Client: My target is a TPR-like protein from leotiomyceta: GAEHTSTLDTVNNLGNLYSNQGKMAEAEEMYVRALRGKEKAWGAEHTSTLATVNNLGSLYKIQGKLAEAEVMYLRALRGYEKLSWASPTRIESLKESLLSVRQQL

My starting antibody Fv is: VH: QVQLQQSGPRLVRPSQTLSLTCAISGDSLTKTSFYWSWIRQSPSRGLEWLGRTYYDSKWQNEYAVSVKSRITVNPDTSRNQFTLQLNSVTPEDTALYYCARGLLVPPPNLLRYWGQGTLVTVSS VL: QSALTQPASVSGSPGQSITISCTGTSSDVGRGYSVTWYQQHPDKAPKVLLYYVDYRPSGVSSRFSGSKSGNTASLTISGLQAEDQADYHCSSSDSNNLPVFGGGTKLTVL

This is the structural model for those sequences.
């Protein structure tokens, strides 16, 4: 229900907080928990799920886990491209992120 | 760089337990973003996913229906390795066994890092 | 019996194009973008060749391309070279998000 999904957004936001504090392991744990819960609750291609996928991709990139970042960015990009109302700016940002990671591999 | 190194016996008698070990270097088994999987390969069945272990509040397992009654996958965080046990083997379990690591998020179920493979023969 | 159907073998001459099919169901291959192709040379572990149906990771030749129509995915290798002689495996995710594999295809370069 709504409380369950609100809790998952809180877990994602804790991931953001930990990431901003440089606490990468804690951020990763939060994003993975949020993502797994959101997939079960809303599905793999829901916008809230895709936002957490994007965040995890960025975290993997910071950690130098470029192959893993590539997978996450591609997943987010493909998911948003299926949504007719998805922001062109977000899609372009993801394309740039994916290209940047690919060039470093 | 993540590397997976397999070990274990190459010959197992029918009805015995097949046991294999996959040792991890270049990363930690305690990371919460990965699946740790076992796959086998035979001419008759090709690649066949057997099962995986992962951490979510506690160690969890998922197993293929075909082997679910006979399989156990165990993490050993102190040795940074995980194991496969397959009970009550028959000659149909003869295969090349691989361990692999993938991302915990199921789609796309991409197995990017693989062990070197262990050919296990089950015969008298 | 594998969950996904691939031809057991295909062959081609250097410079030709070949295509390897991978047929599943609406619950796996047909369900989204979760198709991965692996290349496997003798005595080596499988290596990711393509994922998300058609995405080529860095370091994989542009001669490899992928596509999907309905419940069938295809791997196309253009400009066939001797080093392409290998086994090729497709995989997808089932409705429970567990991995499923094809039976594999042996490519012979004549």
């Amino acid at each position: 229900g709504a409380e369950h999904t609100s809790t998952l957004d809180t877990v994602n936001n804790l991931g953001n907080l930990y990431s901003n504090q440089g606490k990468m392991a804690e951020a990763e744990e939060m994003y993975v928990r949020a993502l797994r819960g959101k997939e079960k609750a809303w599905g793999a291609e829901h916008t809230s799920t895709l936002a957490t996928v994007n965040n995890l991709g960025s975290l993997y990139k910071i950690q130098g886990k470029l192959a893993e970042a590539e997978v996450m960015y591609l997943r987010a990009l493909r998911g948003y491209e299926k949504l007719s109302w998805a922001s062109p700016t977000r899609i372009e940002s993801l394309k740039e992120s994916l290209l940047s990671v690919r060039q470093q591999l | 760089q993540v590397q997976l190194q397999q070990s274990g016996p190459r010959l197992v008698r029918p009805s015995q337990t097949l046991s294999l070990t996959c040792a991890i270097s270049g990363d930690s088994l305690t990371k919460t973003s990965f699946y740790w999987s076992w796959i086998r390969q035979s001419p008759s069945r090709g690649l066949e996913w057997l099962g995986r272990t992962y951490y979510d509040s506690k160690w969890q397992n998922e197993y293929a229906v075909s082997v679910k009654s006979r399989i156990t996958v165990n993490p050993d965080t102190s040795r940074n390795q995980f194991t496969l046990q397959l009970n009550s083997v028959t000659p149909e379990d003869t295969a090349l066994y691989y361990c692999a690591r993938g991302l915990l998020v199921p789609p796309p179920n991409l197995l990017r890092y693989w062990g070197q493979g262990t050919l296990v023969t089950v015969s008298s | 019996q594998s969950a996904l159907t691939q031809p057991a073998s295909v062959s081609g001459s250097p410079g030709q194009s070949i295509t390897i099919s991978c047929t599943g169901t609406s619950s796996d291959v047909g369900r989204g973008y979760s198709v991965t192709w692996y290349q496997q040379h003798p005595d080596k572990a499988p290596k990711v060749l393509l994922y998300y149906v058609d995405y080529r990771p860095s370091g994989v030749s542009s001669r490899f391309s992928g596509s999907k129509s309905g419940n069938t995915a295809s791997l196309t290798i253009s400009g066939l070279q001797a080093e392409d002689q290998a086994d090729y495996h497709c995989s997808s995710s089932d409705s429970n998000n567990l991995p499923v594999f094809g039976g594999g295809t042996k490519l012979t370069v004549l």

Where does it sit?

Consultant: On a largely helical surface, where the target's hydrophobic Val32, Leu35, Val71 and Leu74 lie among charged residues such as Glu28, Arg36, Glu70 and Arg78. I label antibody residues heavy or light; the rest are the target's. Numbering runs sequentially along each chain. Every structure and outcome here is computed, with no binding measurements behind it. Each trial is compared with the template, the best design so far.

Client: Is heavy Leu104→Asn + light Ser93→Ile a stronger binder than the template, or a weaker one?

Consultant: Neither; it is predicted to bind equivalently. Heavy Leu104 in CDR-H3 rests against Val32 and Arg36, whereas the asparagine variant has a backbone hydrogen bond to Arg36. Light position 93 makes no steady contact either way. The template stays.

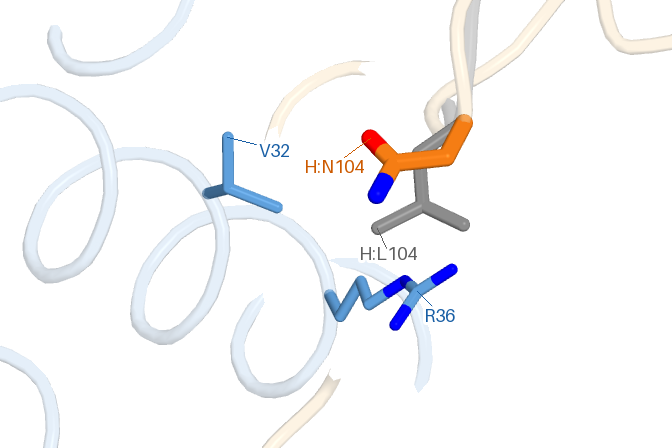
Heavy Leu104→Asn beside Val32 and Arg36, with the old side chain gray, the new one orange and target residues blue. Throughout, dashed lines are the polar contacts of just the one model drawn; the text follows the consensus of the predictions, so the two can differ.

Client: Does light Arg56→Asp gain affinity?

Consultant: No, predicted affinity is about unchanged. This CDR-L2 change removes a positive charge near Arg102, but the backbone hydrogen bond to that residue forms with either side chain. It is not kept.

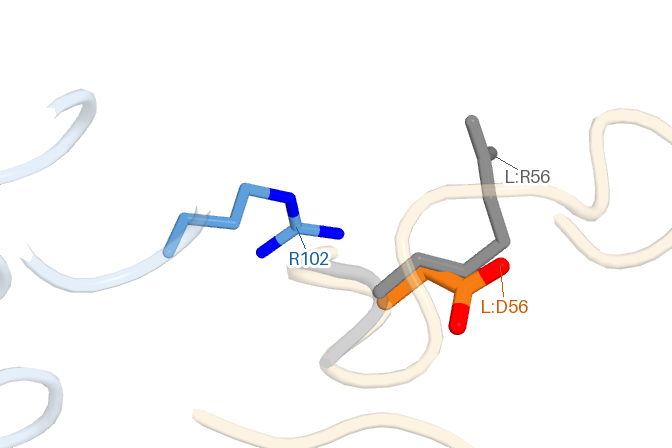
Light Arg56→Asp beside Arg102.

Client: Is light Pro57→Thr an upgrade or a downgrade?

Consultant: A predicted upgrade, and the new template. The CDR-L2 proline only grazes Glu70 and Arg102, and threonine only grazes Arg102. However, light Tyr55 now leans against Arg102, so replacing the rigid proline may let the loop settle.

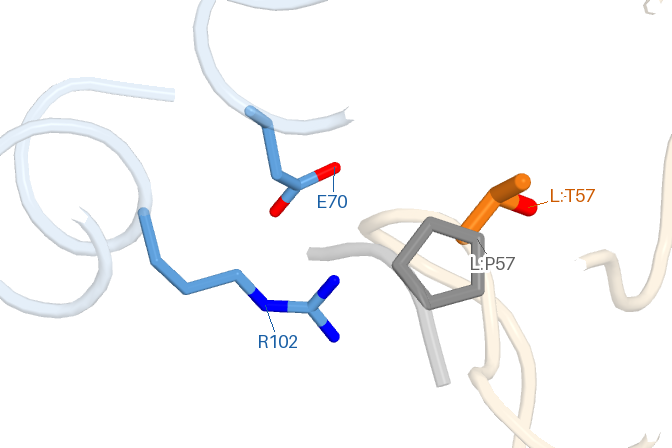
Light Pro57→Thr near Glu70 and Arg102.

Client: Would heavy Tyr55→Lys + light Asp54→Tyr lose grip?

Consultant: Yes, its predicted grip loosens greatly. In the template, heavy Tyr55 just brushes Glu29, while light Asp54 forms a salt bridge with Arg78. Losing that bridge is a plausible cause, but the variant cannot be placed reliably, so its contacts are unknown.

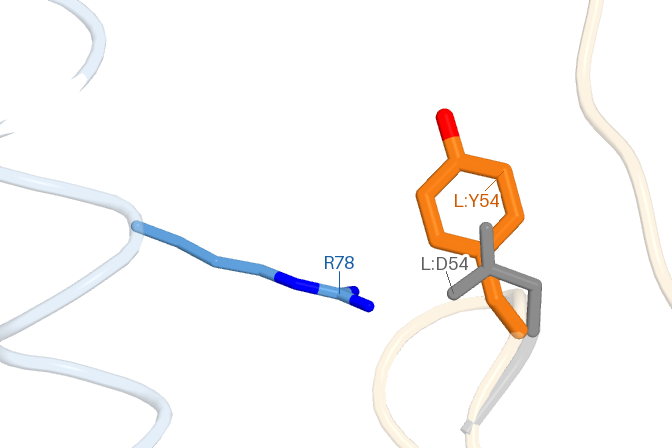
Light Asp54→Tyr overlaid on the template's pose, beside Arg78.

Client: Is light Tyr51→Val + light Asp54→Trp going to bind worse?

Consultant: Yes, far worse in the prediction. Light Tyr51, a framework residue, hydrogen-bonds to Glu70 and covers Val71 and Leu74. Valine lacks its reach and hydroxyl, and tryptophan lacks the charge that pairs with Arg78. Either could matter; the variant's placement is too uncertain to say.

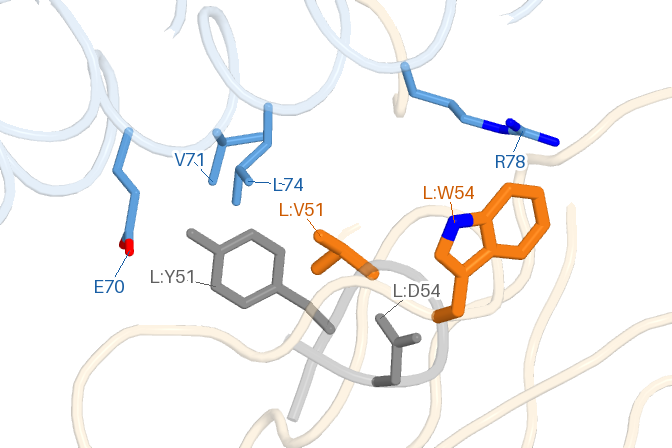
Light Tyr51→Val + light Asp54→Trp with Glu70, Val71, Leu74 and Arg78.

Client: Which describes light Ser58→Trp, stronger or weaker?

Consultant: Weaker, as modelled. The CDR-L2 serine hardly reaches Arg102 and Leu105. Tryptophan lies against Leu105 and hydrogen-bonds to its backbone, so the contacts do not explain the decline. More contact need not mean a better design.

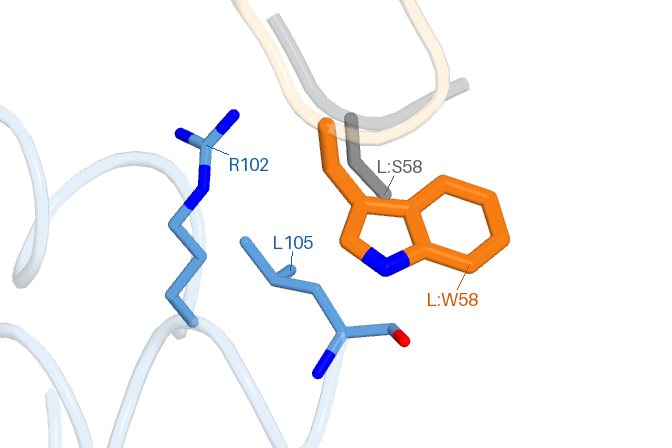
Light Ser58→Trp near Arg102 and Leu105.

Client: Does heavy Ser33→Asp + heavy Tyr35→Trp improve affinity?

Consultant: No, predicted affinity drops sharply. In CDR-H1, heavy Ser33 hydrogen-bonds to Glu28 and Tyr60. Aspartate keeps the Tyr60 bond but puts a negative charge beside Glu28. Tryptophan loses the bond from heavy Tyr35 to Arg36. Both the repulsion and the lost bonds may contribute.

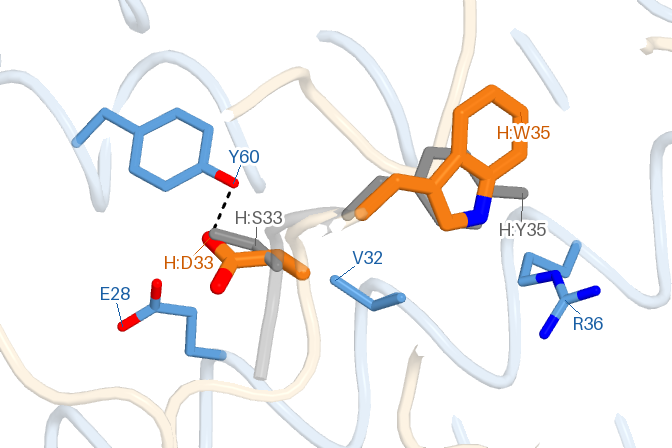
Heavy Ser33→Asp + heavy Tyr35→Trp with Glu28, Val32, Arg36 and Tyr60.

Client: Upgrade or downgrade for heavy Ser57→Asp?

Consultant: Neither; a predicted sideways move, so the template stands. This CDR-H2 serine skims Glu29 and Arg33. Aspartate could in principle pair with the arginine, but finds no steady partner.

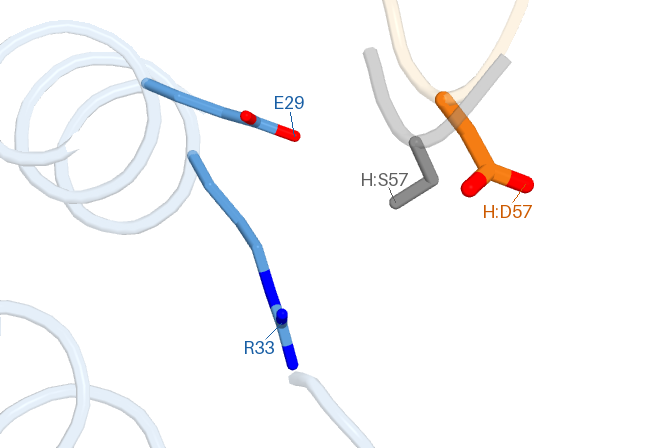
Heavy Ser57→Asp near Glu29 and Arg33.

Client: Would heavy Tyr54→Phe + light Tyr33→Asp loosen the grip?

Consultant: No, it is expected to tighten, and both changes enter the template. Light Tyr33 in CDR-L1 scarcely meets Glu45, whereas aspartate forms a salt bridge with Lys82. In CDR-H2, phenylalanine gives up the hydrogen bond from heavy Tyr54 to Arg36. The new bridge may outweigh that loss, though neither change is tested alone.

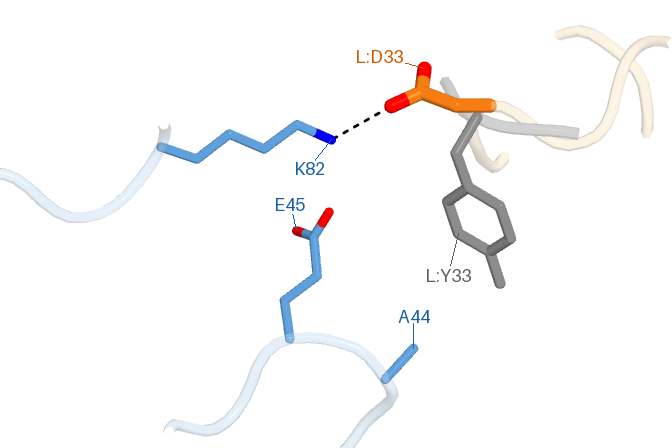
Light Tyr33→Asp with Ala44, Glu45 and Lys82.

Client: Will light Asp54→Gln + light Arg56→Trp bind worse?

Consultant: Yes, computed binding is far worse. Neutral glutamine loses the Arg78 salt bridge, and tryptophan loses the backbone bond to Arg102. Nearby, light Tyr52 and light Tyr55 lose their hydrogen bonds, suggesting a wider disturbance of CDR-L2. Light Asp33 picks up a bridge to Arg78, apparently without making up the difference.

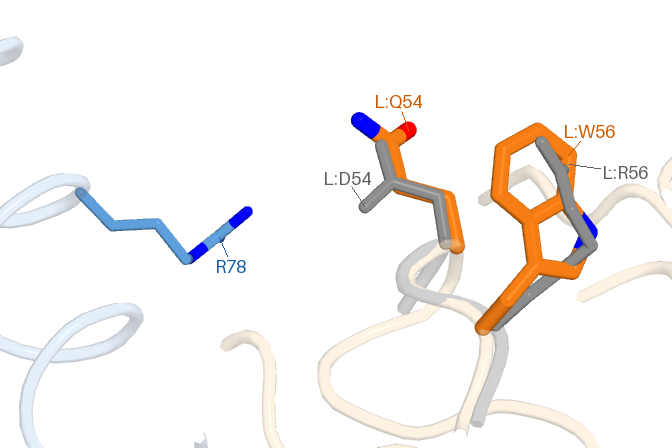
Light Asp54→Gln + light Arg56→Trp with Arg78.

Client: Is heavy Tyr55→Ile a stronger or weaker binder?

Consultant: Neither; predicted binding is equivalent, and the template keeps tyrosine. That CDR-H2 residue only brushes Glu29, and isoleucine makes no lasting contact, so there seems little to lose here.

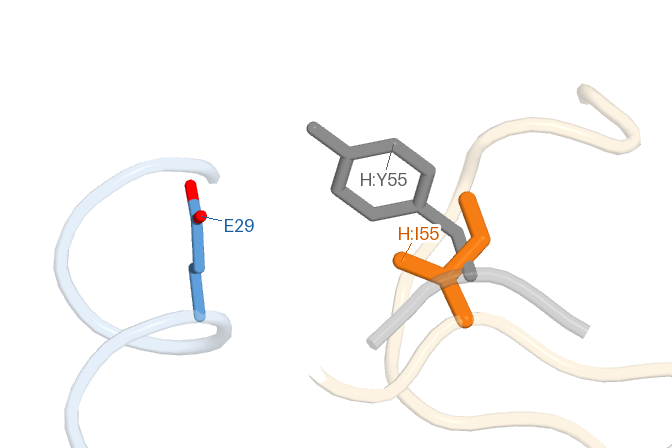
Heavy Tyr55→Ile near Glu29.

Client: Does heavy Lys31→Ser + heavy Pro106→Ile raise affinity?

Consultant: Yes, predicted affinity improves greatly, and this becomes the template. Heavy Lys31 sits near the similarly charged Lys65; serine removes that charge and hydrogen-bonds to Glu28. Heavy Ile106 keeps proline's packing against Glu39 and Arg75 and adds backbone hydrogen bonds to both. Unlike proline, it has a backbone NH to donate, which may help. The gain belongs to the pair.

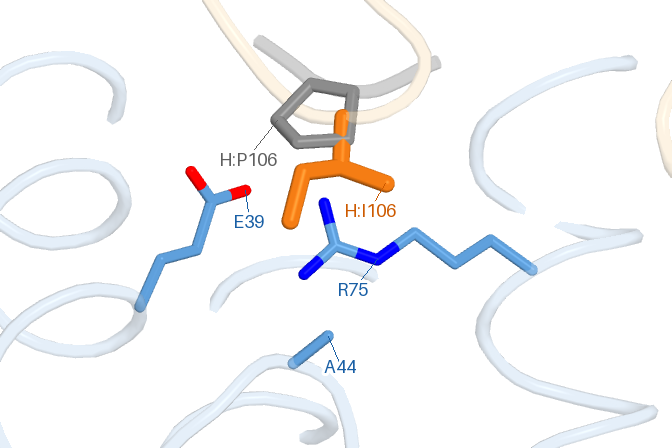
Heavy Pro106→Ile with Glu39, Ala44 and Arg75.

Client: Is heavy Ile106→Arg + light Tyr51→His an upgrade or a downgrade?

Consultant: A predicted downgrade. Arginine gains a salt bridge with Glu39 but loses the backbone bond to it. The smaller histidine loses the Glu70 hydrogen bond and most contact with Val71 and Leu74. Heavy Tyr35 and heavy Leu104 also lose their bonds to Arg36. The new charge pair seemingly cannot cover these costs.

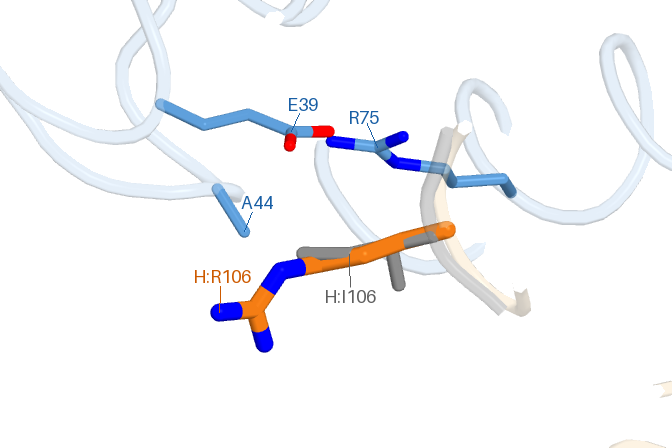
Heavy Ile106→Arg with Glu39, Ala44 and Arg75.

Client: Would heavy Leu110→Ser + light Tyr55→Phe lose grip?

Consultant: Yes, the modelled grip is much looser. Serine loses the CDR-H3 leucine's contact with Val71. Light Tyr55 hydrogen-bonds to Glu70 and nestles among Glu70, Leu74, Leu98 and Arg102, while phenylalanine touches Leu74 and Arg78. The hydroxyl may hold the ring in place, though the two changes' effects cannot be separated.

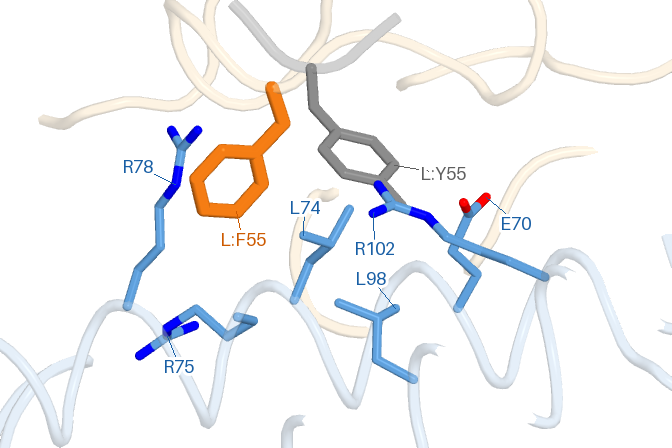
Light Tyr55→Phe with Glu70, Leu74, Arg75, Arg78, Leu98 and Arg102.

Client: Is light Tyr52→Leu going to bind worse?

Consultant: Yes, it is predicted to. Leucine retains this CDR-L2 tyrosine's Leu74 contact and backbone bond to Arg78, but no longer lies against Arg75 and Arg78. A broad aromatic ring probably suits those long arginine side chains better than a branched aliphatic group does.

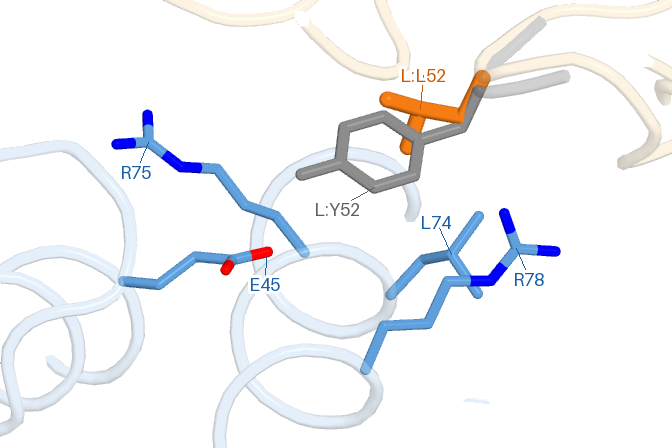
Light Tyr52→Leu with Glu45, Leu74, Arg75 and Arg78.

Client: Which design is best overall?

Consultant: The one carrying heavy Lys31→Ser + heavy Tyr54→Phe + heavy Pro106→Ile + light Tyr33→Asp + light Pro57→Thr. Its interface is confidently modelled, and it is predicted to bind far better than the start. Its sequence is: VH: QVQLQQSGPRLVRPSQTLSLTCAISGDSLTSTSFYWSWIRQSPSRGLEWLGRTFYDSKWQNEYAVSVKSRITVNPDTSRNQFTLQLNSVTPEDTALYYCARGLLVIPPNLLRYWGQGTLVTVSS VL: QSALTQPASVSGSPGQSITISCTGTSSDVGRGDSVTWYQQHPDKAPKVLLYYVDYRTSGVSSRFSGSKSGNTASLTISGLQAEDQADYHCSSSDSNNLPVFGGGTKLTVL

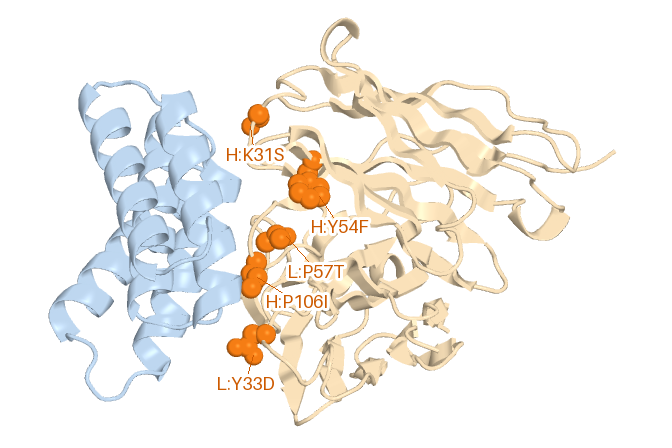
The final complex, with the target pale blue, the binder pale orange and side chains that differ from the start as orange spheres.

Client: What does this target want from a binder?

Consultant: On the light chain, the predictions favor tyrosines at 51, 52 and 55 around Leu74, with the first and last hydrogen-bonding to Glu70. They also favor aspartates at light 54 and 33, facing Arg78 and Lys82, and threonine over proline at light 57.

On the heavy chain, they favor small, neutral hydrogen-bonding side chains at 31 and 33 beside Glu28, and isoleucine at 106, with its backbone bonded to Glu39 and Arg75. Hydrophobic CDR-H3 residues cover Val32, Leu35 and Val71, heavy Tyr35 and heavy Asp56 hold Arg36, and heavy Arg101 pairs with Glu68.

They argue against like charges beside Glu28 or Lys65, leucine at light 52, tryptophan at light 58, and replacing light Tyr51, light Asp54 or light Tyr55. Of these preferences, only those at light 52, 57 and 58 rest on single changes; the others are inferred from paired changes or modelled contacts.